Binder mutations at a helical surface of a TadE/TadG pilus assembly protein

The target was a TadE/TadG family type IV pilus assembly protein from Sphingomonadaceae, or possibly one domain of it, and the binder was a miniprotein of 66 residues.

Target sequence: MGLKPLLAFARDSRGAAAAEMALVTPLLLGLMLSAFELGKYFMDEHVVAKAVRDSARYAARRSFSDFVDGGGNCAVDNDVQTKARNIARTGQIADGGTARLGYWTDPATIAVSVACDTSGSYTGIYTGNAAGAPVVTVSASVPYMPLLGSIGLDTGGMVLNAQSQAAVTGI

Starting design: YYKMMAEGLREIAKLLPFASPALKKILKGFFRNVIWDAENEEDPDDPDVQEAKRLAQELLAELEAQ

Predicted starting complex, target first:
Amino acid sequence: MGLKPLLAFARDSRGAAAAEMALVTPLLLGLMLSAFELGKYFMDEHVVAKAVRDSARYAARRSFSDFVDGGGNCAVDNDVQTKARNIARTGQIADGGTARLGYWTDPATIAVSVACDTSGSYTGIYTGNAAGAPVVTVSASVPYMPLLGSIGLDTGGMVLNAQSQAAVTGI
Amino acid sequence: YYKMMAEGLREIAKLLPFASPALKKILKGFFRNVIWDAENEEDPDDPDVQEAKRLAQELLAELEAQ
């Protein structure tokens, strides 16, 4: 009669169910946390991409004279750089705005540059324009702050990158 | 996103009793970061942001109380 404790064995399966949940739990949590990290990364990247587009549009509306320095060289006026960086980071021209991303605190992450094409060999609306056609580029390289990375993982080096170009219309 | 985050936090709450101590430590950090992100949102008063923040605060408090 070695089979009389069969009902007792059936009762022990409750412990196996708890052990099964303990084995599955790390996998499910790992997948869910990973999904939230990826979602956050792409959401913040879209914020940065919109920011540089808004900034480039602002810069493109500035006067042509803001893209020529006192020596006649192609350069971005300091006032334009400051205000373009403010629009990118905060959404407003004035200093002291609230950052679009809470960790986006350094205006130096935003670069504003200009290239003035004086060649008549390029096609488009600027063909033959002797004064050149200023094209402003706004770019950003924002260090990303991960949801998971500050909890004991080495999280250095993740960066949100975006760039936008606009031809200056000035008028 | 925060609506999906809130739903995910509700599911995480169901798994919490089965999480190892190491995994609970990771979850504490995650909840703190969710709270920080919610407080630094462009529109922190959004109902979805507030619900995700509330859930993260509740779960963090539970883990800290043991």

All structures and outcomes described here were computed, and none was checked by experiment.

The starting design laid two helices against a largely hydrophobic surface. From the first, binder M5, I12, L15 and F18 followed a target helix from F36 past M32, L29 and L28 to T25 and M21. From the second, binder L23, I26, L27 and F30 covered target P26, L29, L33 and F36 and the loop residues L147, L148 and I151. Binder W36 and N40 reached a loop around target G102. Among the polar contacts, binder Y1 and N33 formed hydrogen bonds to the target backbone at F36 and L147, respectively, and binder D37 made a salt bridge with target K40. Each round mutated the best design so far, called the template, and was compared with it.

Round 1. G8L placed a leucine in the first helix, and the design ranked far lower. The glycine had only grazed target M32 and F36, and the mutant could not be placed reliably on the target. The lack of a side chain probably let the two helices approach closely, leaving too little space for leucine. The starting design remained the template.

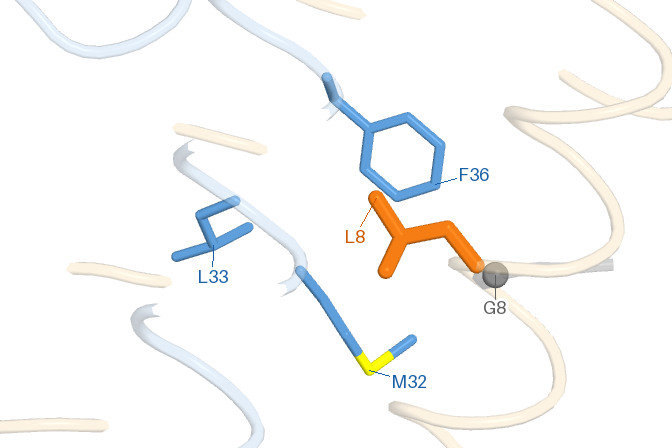
G8L is overlaid on the earlier pose near target M32, L33 and F36, with the old residue gray, the new one orange and target residues blue. Dashes in these pictures mark polar contacts in a single prediction; the text goes by what most predictions agree on, which may be fewer bonds.

Round 2. G29L and D37E were made together in the second helix, and predicted affinity was lower. Binder G29 had no lasting contact, whereas D37 had paired with target K40. The mutant gave no dependable binding arrangement. Glutamate kept the charge but may have held it at a less suitable distance, although the added leucine could also have been responsible.

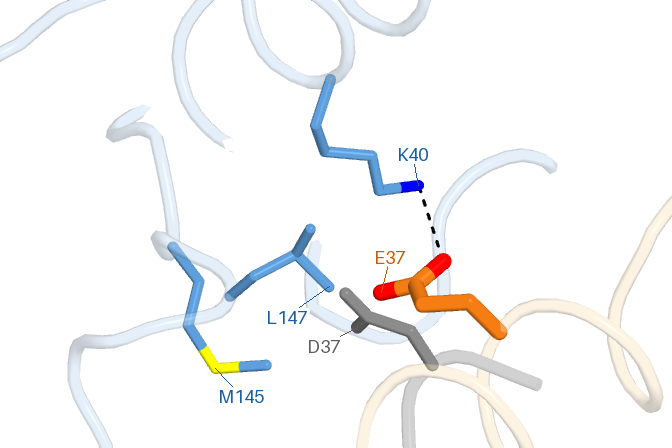
D37E is shown with target K40, M145 and L147.

Round 3. With L9F in the first helix, the modelled interface improved. The leucine had not engaged the target consistently, but phenylalanine rested against target F36. Its longer, flat side chain apparently bridged a gap, adding an aromatic partner to a ring already bordered by binder M5 and F30. This variant became the template.

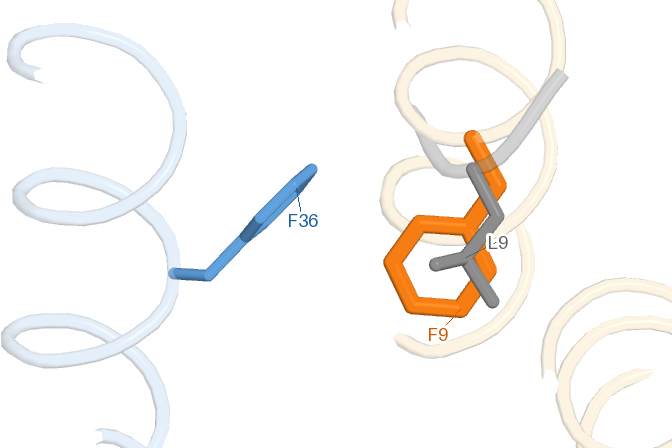
L9F is shown beside target F36.

Round 4. F9Y added a hydroxyl to that ring and made the design much less likely to bind, by the model. Where phenylalanine had met target F36, tyrosine left the whole placement uncertain. A buried hydroxyl needs a hydrogen-bond partner to repay the loss of water, and this nonpolar patch probably offered none. F9 was retained.

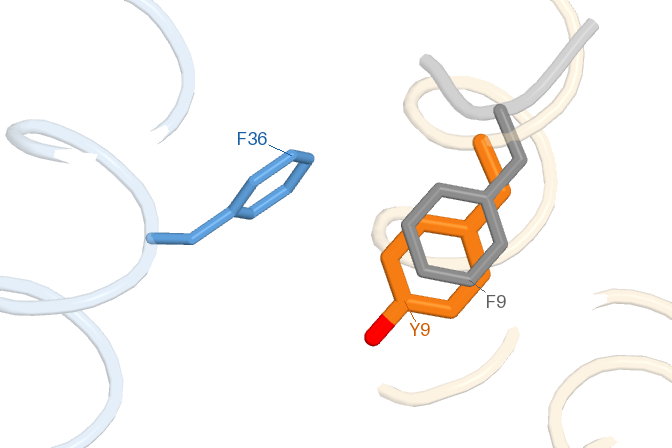
F9Y is shown beside target F36.

Round 5. L27I and V34Y, both in the second helix, ranked lower. Binder position 27 exchanged its contact with target L33 for one with L29, while tyrosine at 34 merely brushed target L147, as valine had. Moving the branch point at 27 may have left target L33 less well covered, but the two mutations were not tested apart.

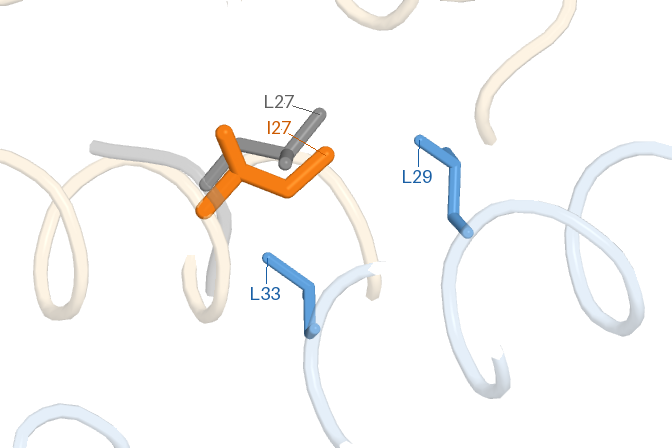
L27I appears with target L29 and L33.

Round 6. M5W enlarged a side chain in the first helix, and the modelled interface deteriorated. Methionine had lain against target F36. Tryptophan kept that contact and reached target K40 and L147 as well, but binder Y1 lost its contact with K40. The rigid indole may have crowded a site that suited flexible methionine, so that touching more of the target brought no benefit.

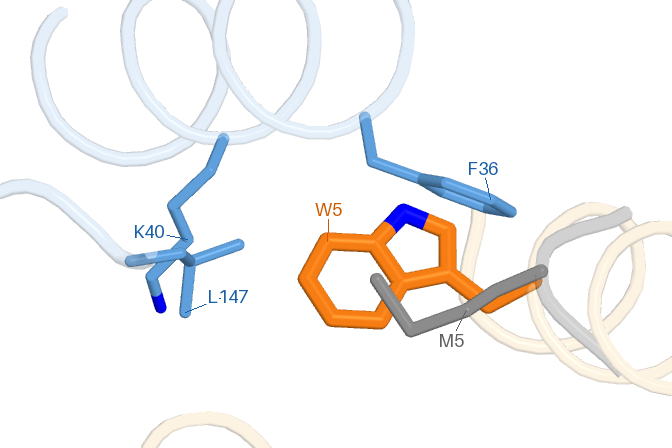
M5W is drawn with target F36, K40 and L147.

Round 7. F18G removed a ring at the end of the first helix, and predicted affinity fell. Phenylalanine had covered target A18, M21 and T25, whereas glycine kept only a faint contact with T25. Lost hydrophobic burial was the likely cause, perhaps compounded by the weak tendency of glycine to form a helix.

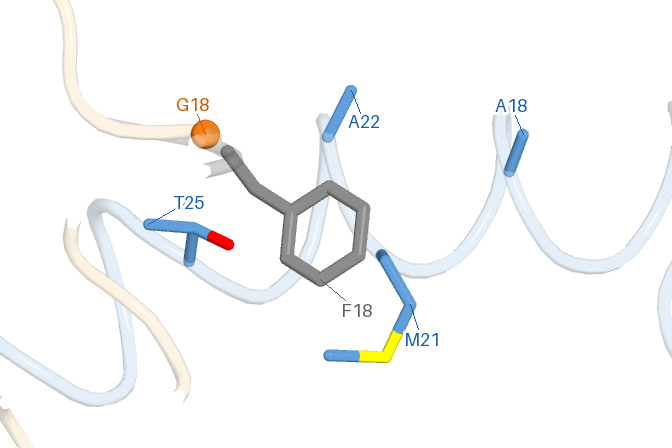
F18G is shown with target A18, M21, A22 and T25.

Round 8. A19G in the connecting loop was combined with V34K in the second helix, and the variant ranked far lower. Binder A19 had lightly touched target T25 and L29, and V34 had skimmed target L147. No convincing complex emerged. A looser turn or a charge beside a hydrophobic target residue could each have contributed.

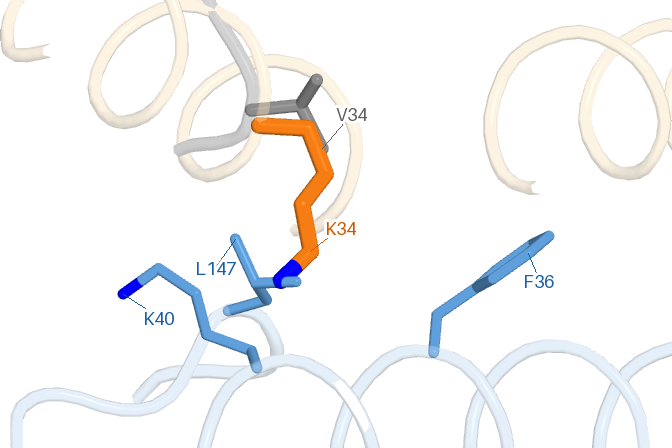
V34K is superimposed on the earlier pose near target F36, K40 and L147.

Round 9. Y1W, at the amino terminus, left predicted affinity about the same. Tryptophan met target F36, G39, K40 and M43 just as tyrosine had, but the hydrogen bond to the F36 backbone disappeared, as did the packing of binder D37 against target K40. Those interactions either contributed little or were offset by the larger ring. The template still carried L9F alone.

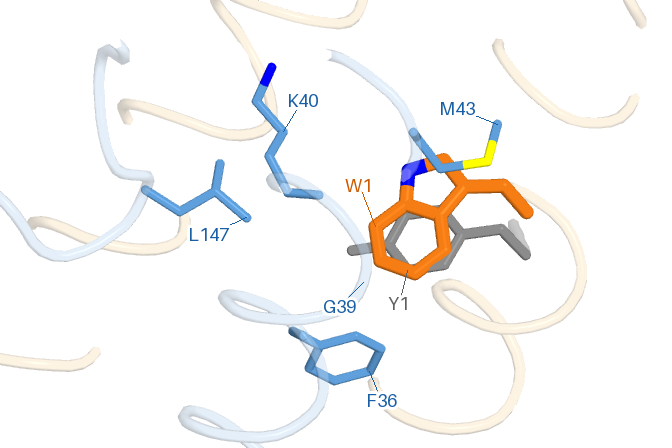
Y1W is shown among target F36, G39, K40 and M43.

Round 10. N33D and W36D put two acidic residues in the second helix, and the model judged binding less likely. Binder N33 had hydrogen-bonded to the backbone of target L147, and W36 had lain across target G102, Y103 and M145. The mutant's position was unresolved. Aspartate lacks both the donor group of asparagine and the broad face of tryptophan, and either loss may have mattered.

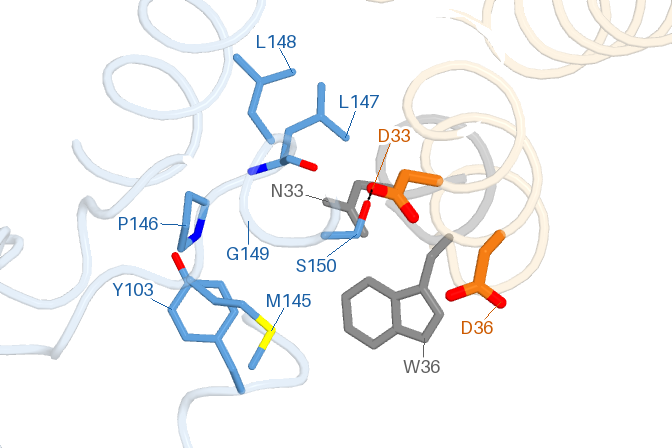
N33D and W36D appear with target Y103 and the stretch from M145 to S150.

Round 11. Y1A and E42K changed the amino terminus and the loop after the second helix, and the modelled interface improved greatly. Alanine kept only a glancing contact with target M43. Binder E42 had lacked a regular partner, but K42 formed hydrogen bonds to the backbone of target T90 and T98 and lay against R100, while binder N40 loosened its contact with target G102. Lysine can donate to backbone carbonyls, which made the new attachment a plausible source of the gain, though neither mutation was isolated. Both joined L9F in the template.

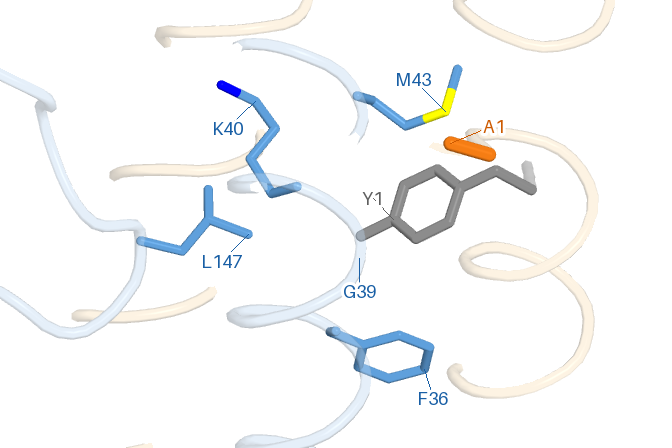
Y1A is shown among target F36, G39, K40 and M43.

Round 12. I12L substituted an isomer in the first helix, and the design ranked lower. Isoleucine had spanned target L29 and M32, but leucine held only L29. Since size and hydrophobicity were almost unchanged, the position of the branch seemed to determine the fit.

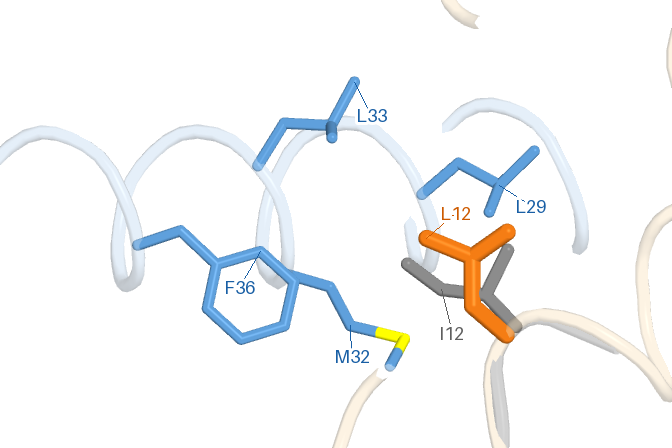
I12L is drawn with target L29, M32, L33 and F36.

Round 13. I12F and F30W enlarged one residue in each helix, and predicted affinity dropped sharply. Binder I12 had fitted against target L29 and M32, and F30 among target L33, F36, L147 and L148. The mutant found no well-defined seat. These central sites probably had little spare volume, although either larger ring alone might have caused the loss.

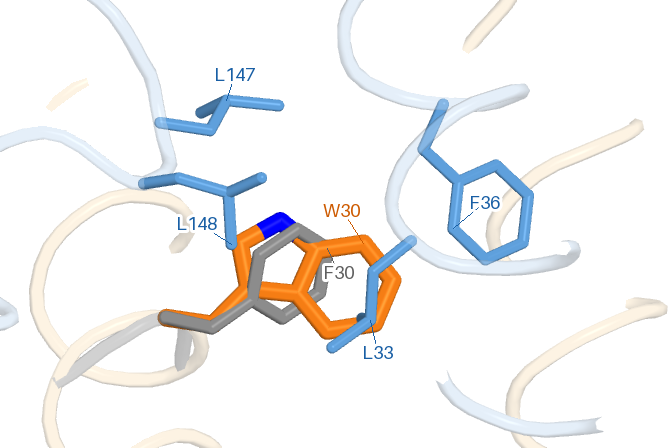
F30W is overlaid on the earlier pose with target L33, F36, L147 and L148.

Round 14. After N40L, at the end of the second helix, the design ranked much lower. The asparagine had been only marginally in contact with target G102, yet with leucine the binding geometry became uncertain. So slight a contact did not explain the result. An effect on the helix end and the loop bearing binder K42 was one possibility.

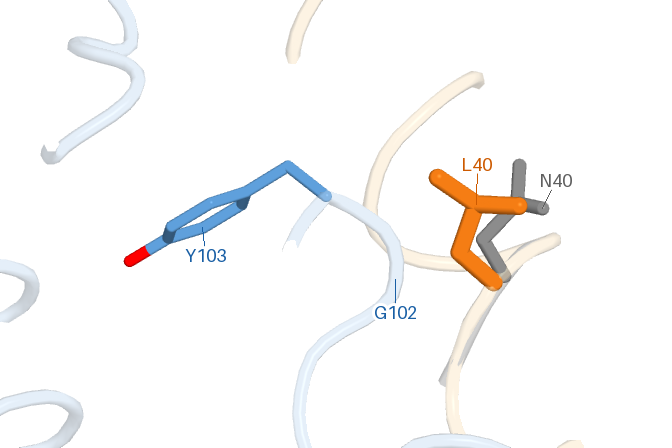
N40L is laid onto the earlier pose beside target G102 and Y103.

Round 15. G8P and F9D altered neighbours in the first helix, and the modelled interface deteriorated severely. Binder G8 had sat near target M32 and F36, with F9 against F36, and no trustworthy complex was obtained without them. Proline tends to break a helix, and aspartate would present a charge to an aromatic ring, so both were plausible causes.

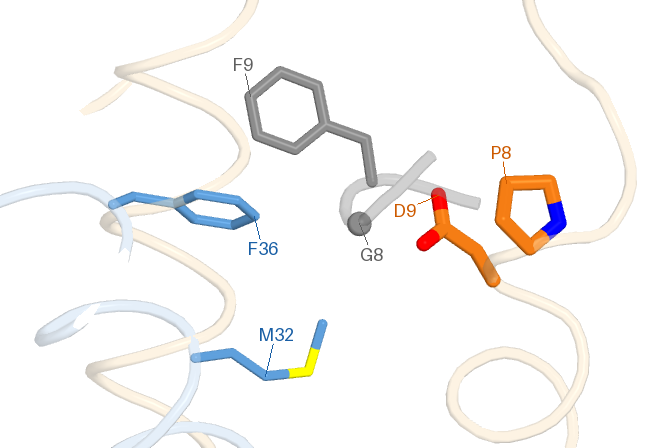
G8P and F9D are superimposed on the earlier pose with target M32 and F36.

Round 16. L23V and I26Y, early in the second helix, made binding far less likely in the model. Binder L23 had contacted target P26, and binder I26 had contacted target I151. The mutant's placement was unreliable. Valine may have been too short and tyrosine too bulky or polar, but their effects could not be separated.

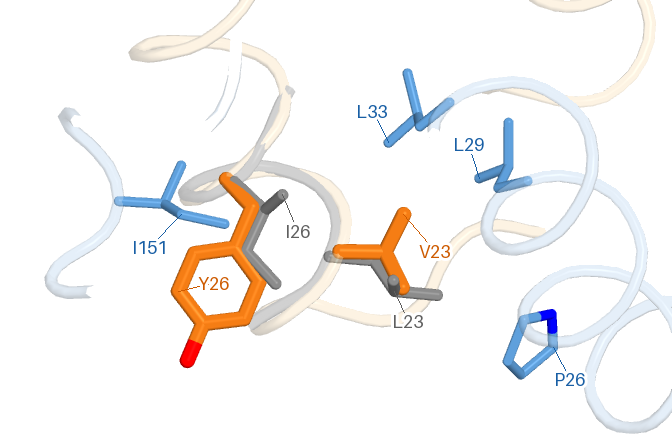
L23V and I26Y are overlaid on the earlier pose near target P26, L29, L33 and I151.

Round 17. L23F was paired with F30N, and predicted affinity was much lower. Binder L23 had rested on target P26, while F30 had linked target L33 and F36 to L147 and L148. No clear binding mode remained. A small amide would probably fill that hydrophobic hollow poorly, though the ring at 23 may also have interfered. Together with round 13, this suggested that position 30 needed a close match in size.

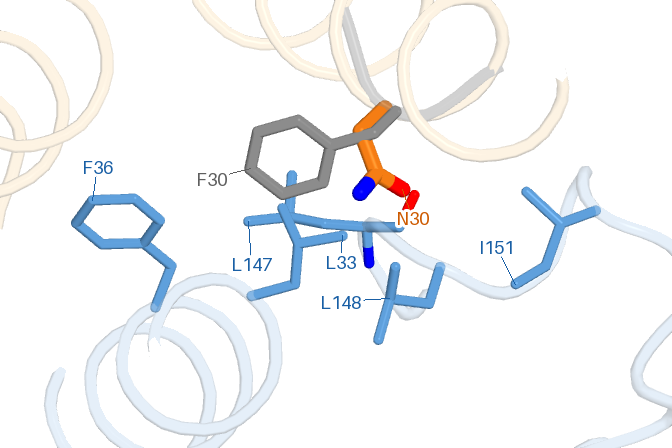
F30N is laid onto the earlier pose among target L33, F36, L147 and L148.

Round 18. E41M and Q66D, in a loop and at the carboxyl terminus, ranked higher. Neither position made a persistent target contact before or after. Elsewhere, binder Y2 settled against target M43 and binder V34 against target L147. The benefit may have come from a small adjustment of the fold or its seating, but the contacts did not reveal how, or through which mutation. Both were carried into the template.

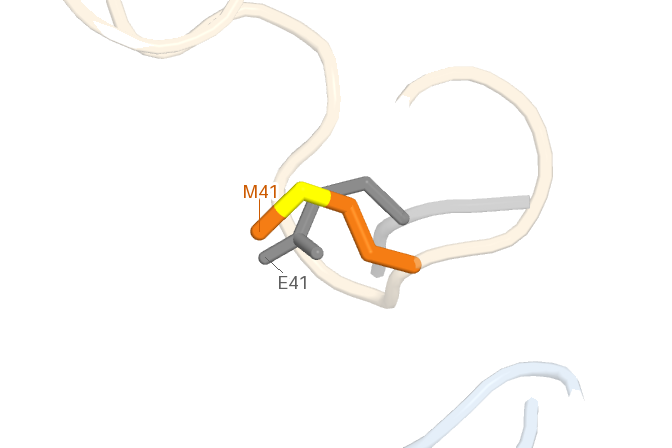
E41M is shown with no target residue near enough to draw.

Round 19. N33M and K42L made two polar positions hydrophobic, and the design ranked far lower. In the template, binder N33 had hydrogen-bonded to the backbone of target L147, and K42 to that of target T90 while lying against R100. The mutant could not be positioned with confidence. Neither new side chain could donate a hydrogen bond, so the loss of one or both attachments was a reasonable explanation. The template was kept.

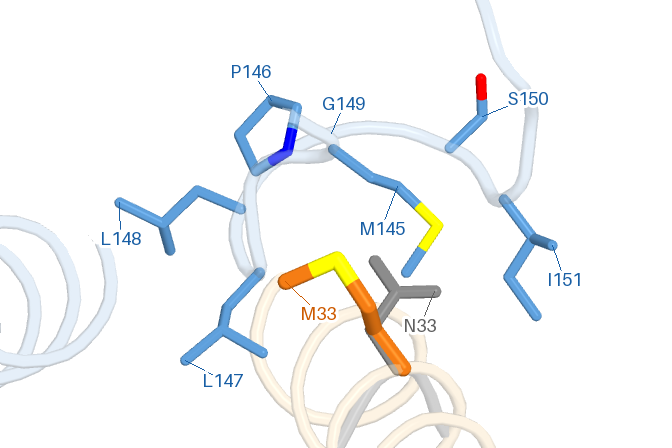
N33M is overlaid on the earlier pose beside target residues M145 to I151.

The best design was that of round 18, carrying Y1A, L9F, E41M, E42K and Q66D. It ranked far above the starting design, and its interface was predicted with confidence.

Final design: AYKMMAEGFREIAKLLPFASPALKKILKGFFRNVIWDAENMKDPDDPDVQEAKRLAQELLAELEAD

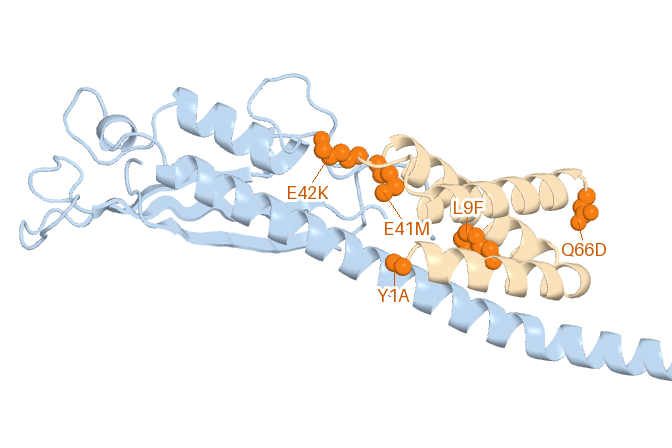
The final complex is shown with the target pale blue, the binder pale orange and side chains that differ from the start as orange spheres.

The predictions favored closely fitted hydrophobic cover for the target helix from M21 to F36. Single mutations gave the clearest evidence, supporting binder phenylalanine at 9 and methionine at 5 against target F36, isoleucine at 12 across target L29 and M32, and phenylalanine at 18 over target M21 and T25. They also favored glycine at binder position 8 and asparagine at 40 over leucine. Paired mutations suggested, less directly, keeping the aliphatic binder residues L23, I26, L27 and V34, with F30 between the target helix and the loop bearing L147.

Along the target loops, the favored design offered hydrogen-bond donors to the backbone, with binder N33 at target L147 and binder K42 at target T90. It also kept the broad ring of W36 against target G102, Y103 and M145, and the acidic D37 opposite target K40. An aromatic residue at binder position 1 was dispensable. The predictions argued against extra bulk at closely fitted sites, hydroxyls or charges facing the hydrophobic patch, and nonpolar replacements for the residues bonded to the target loops.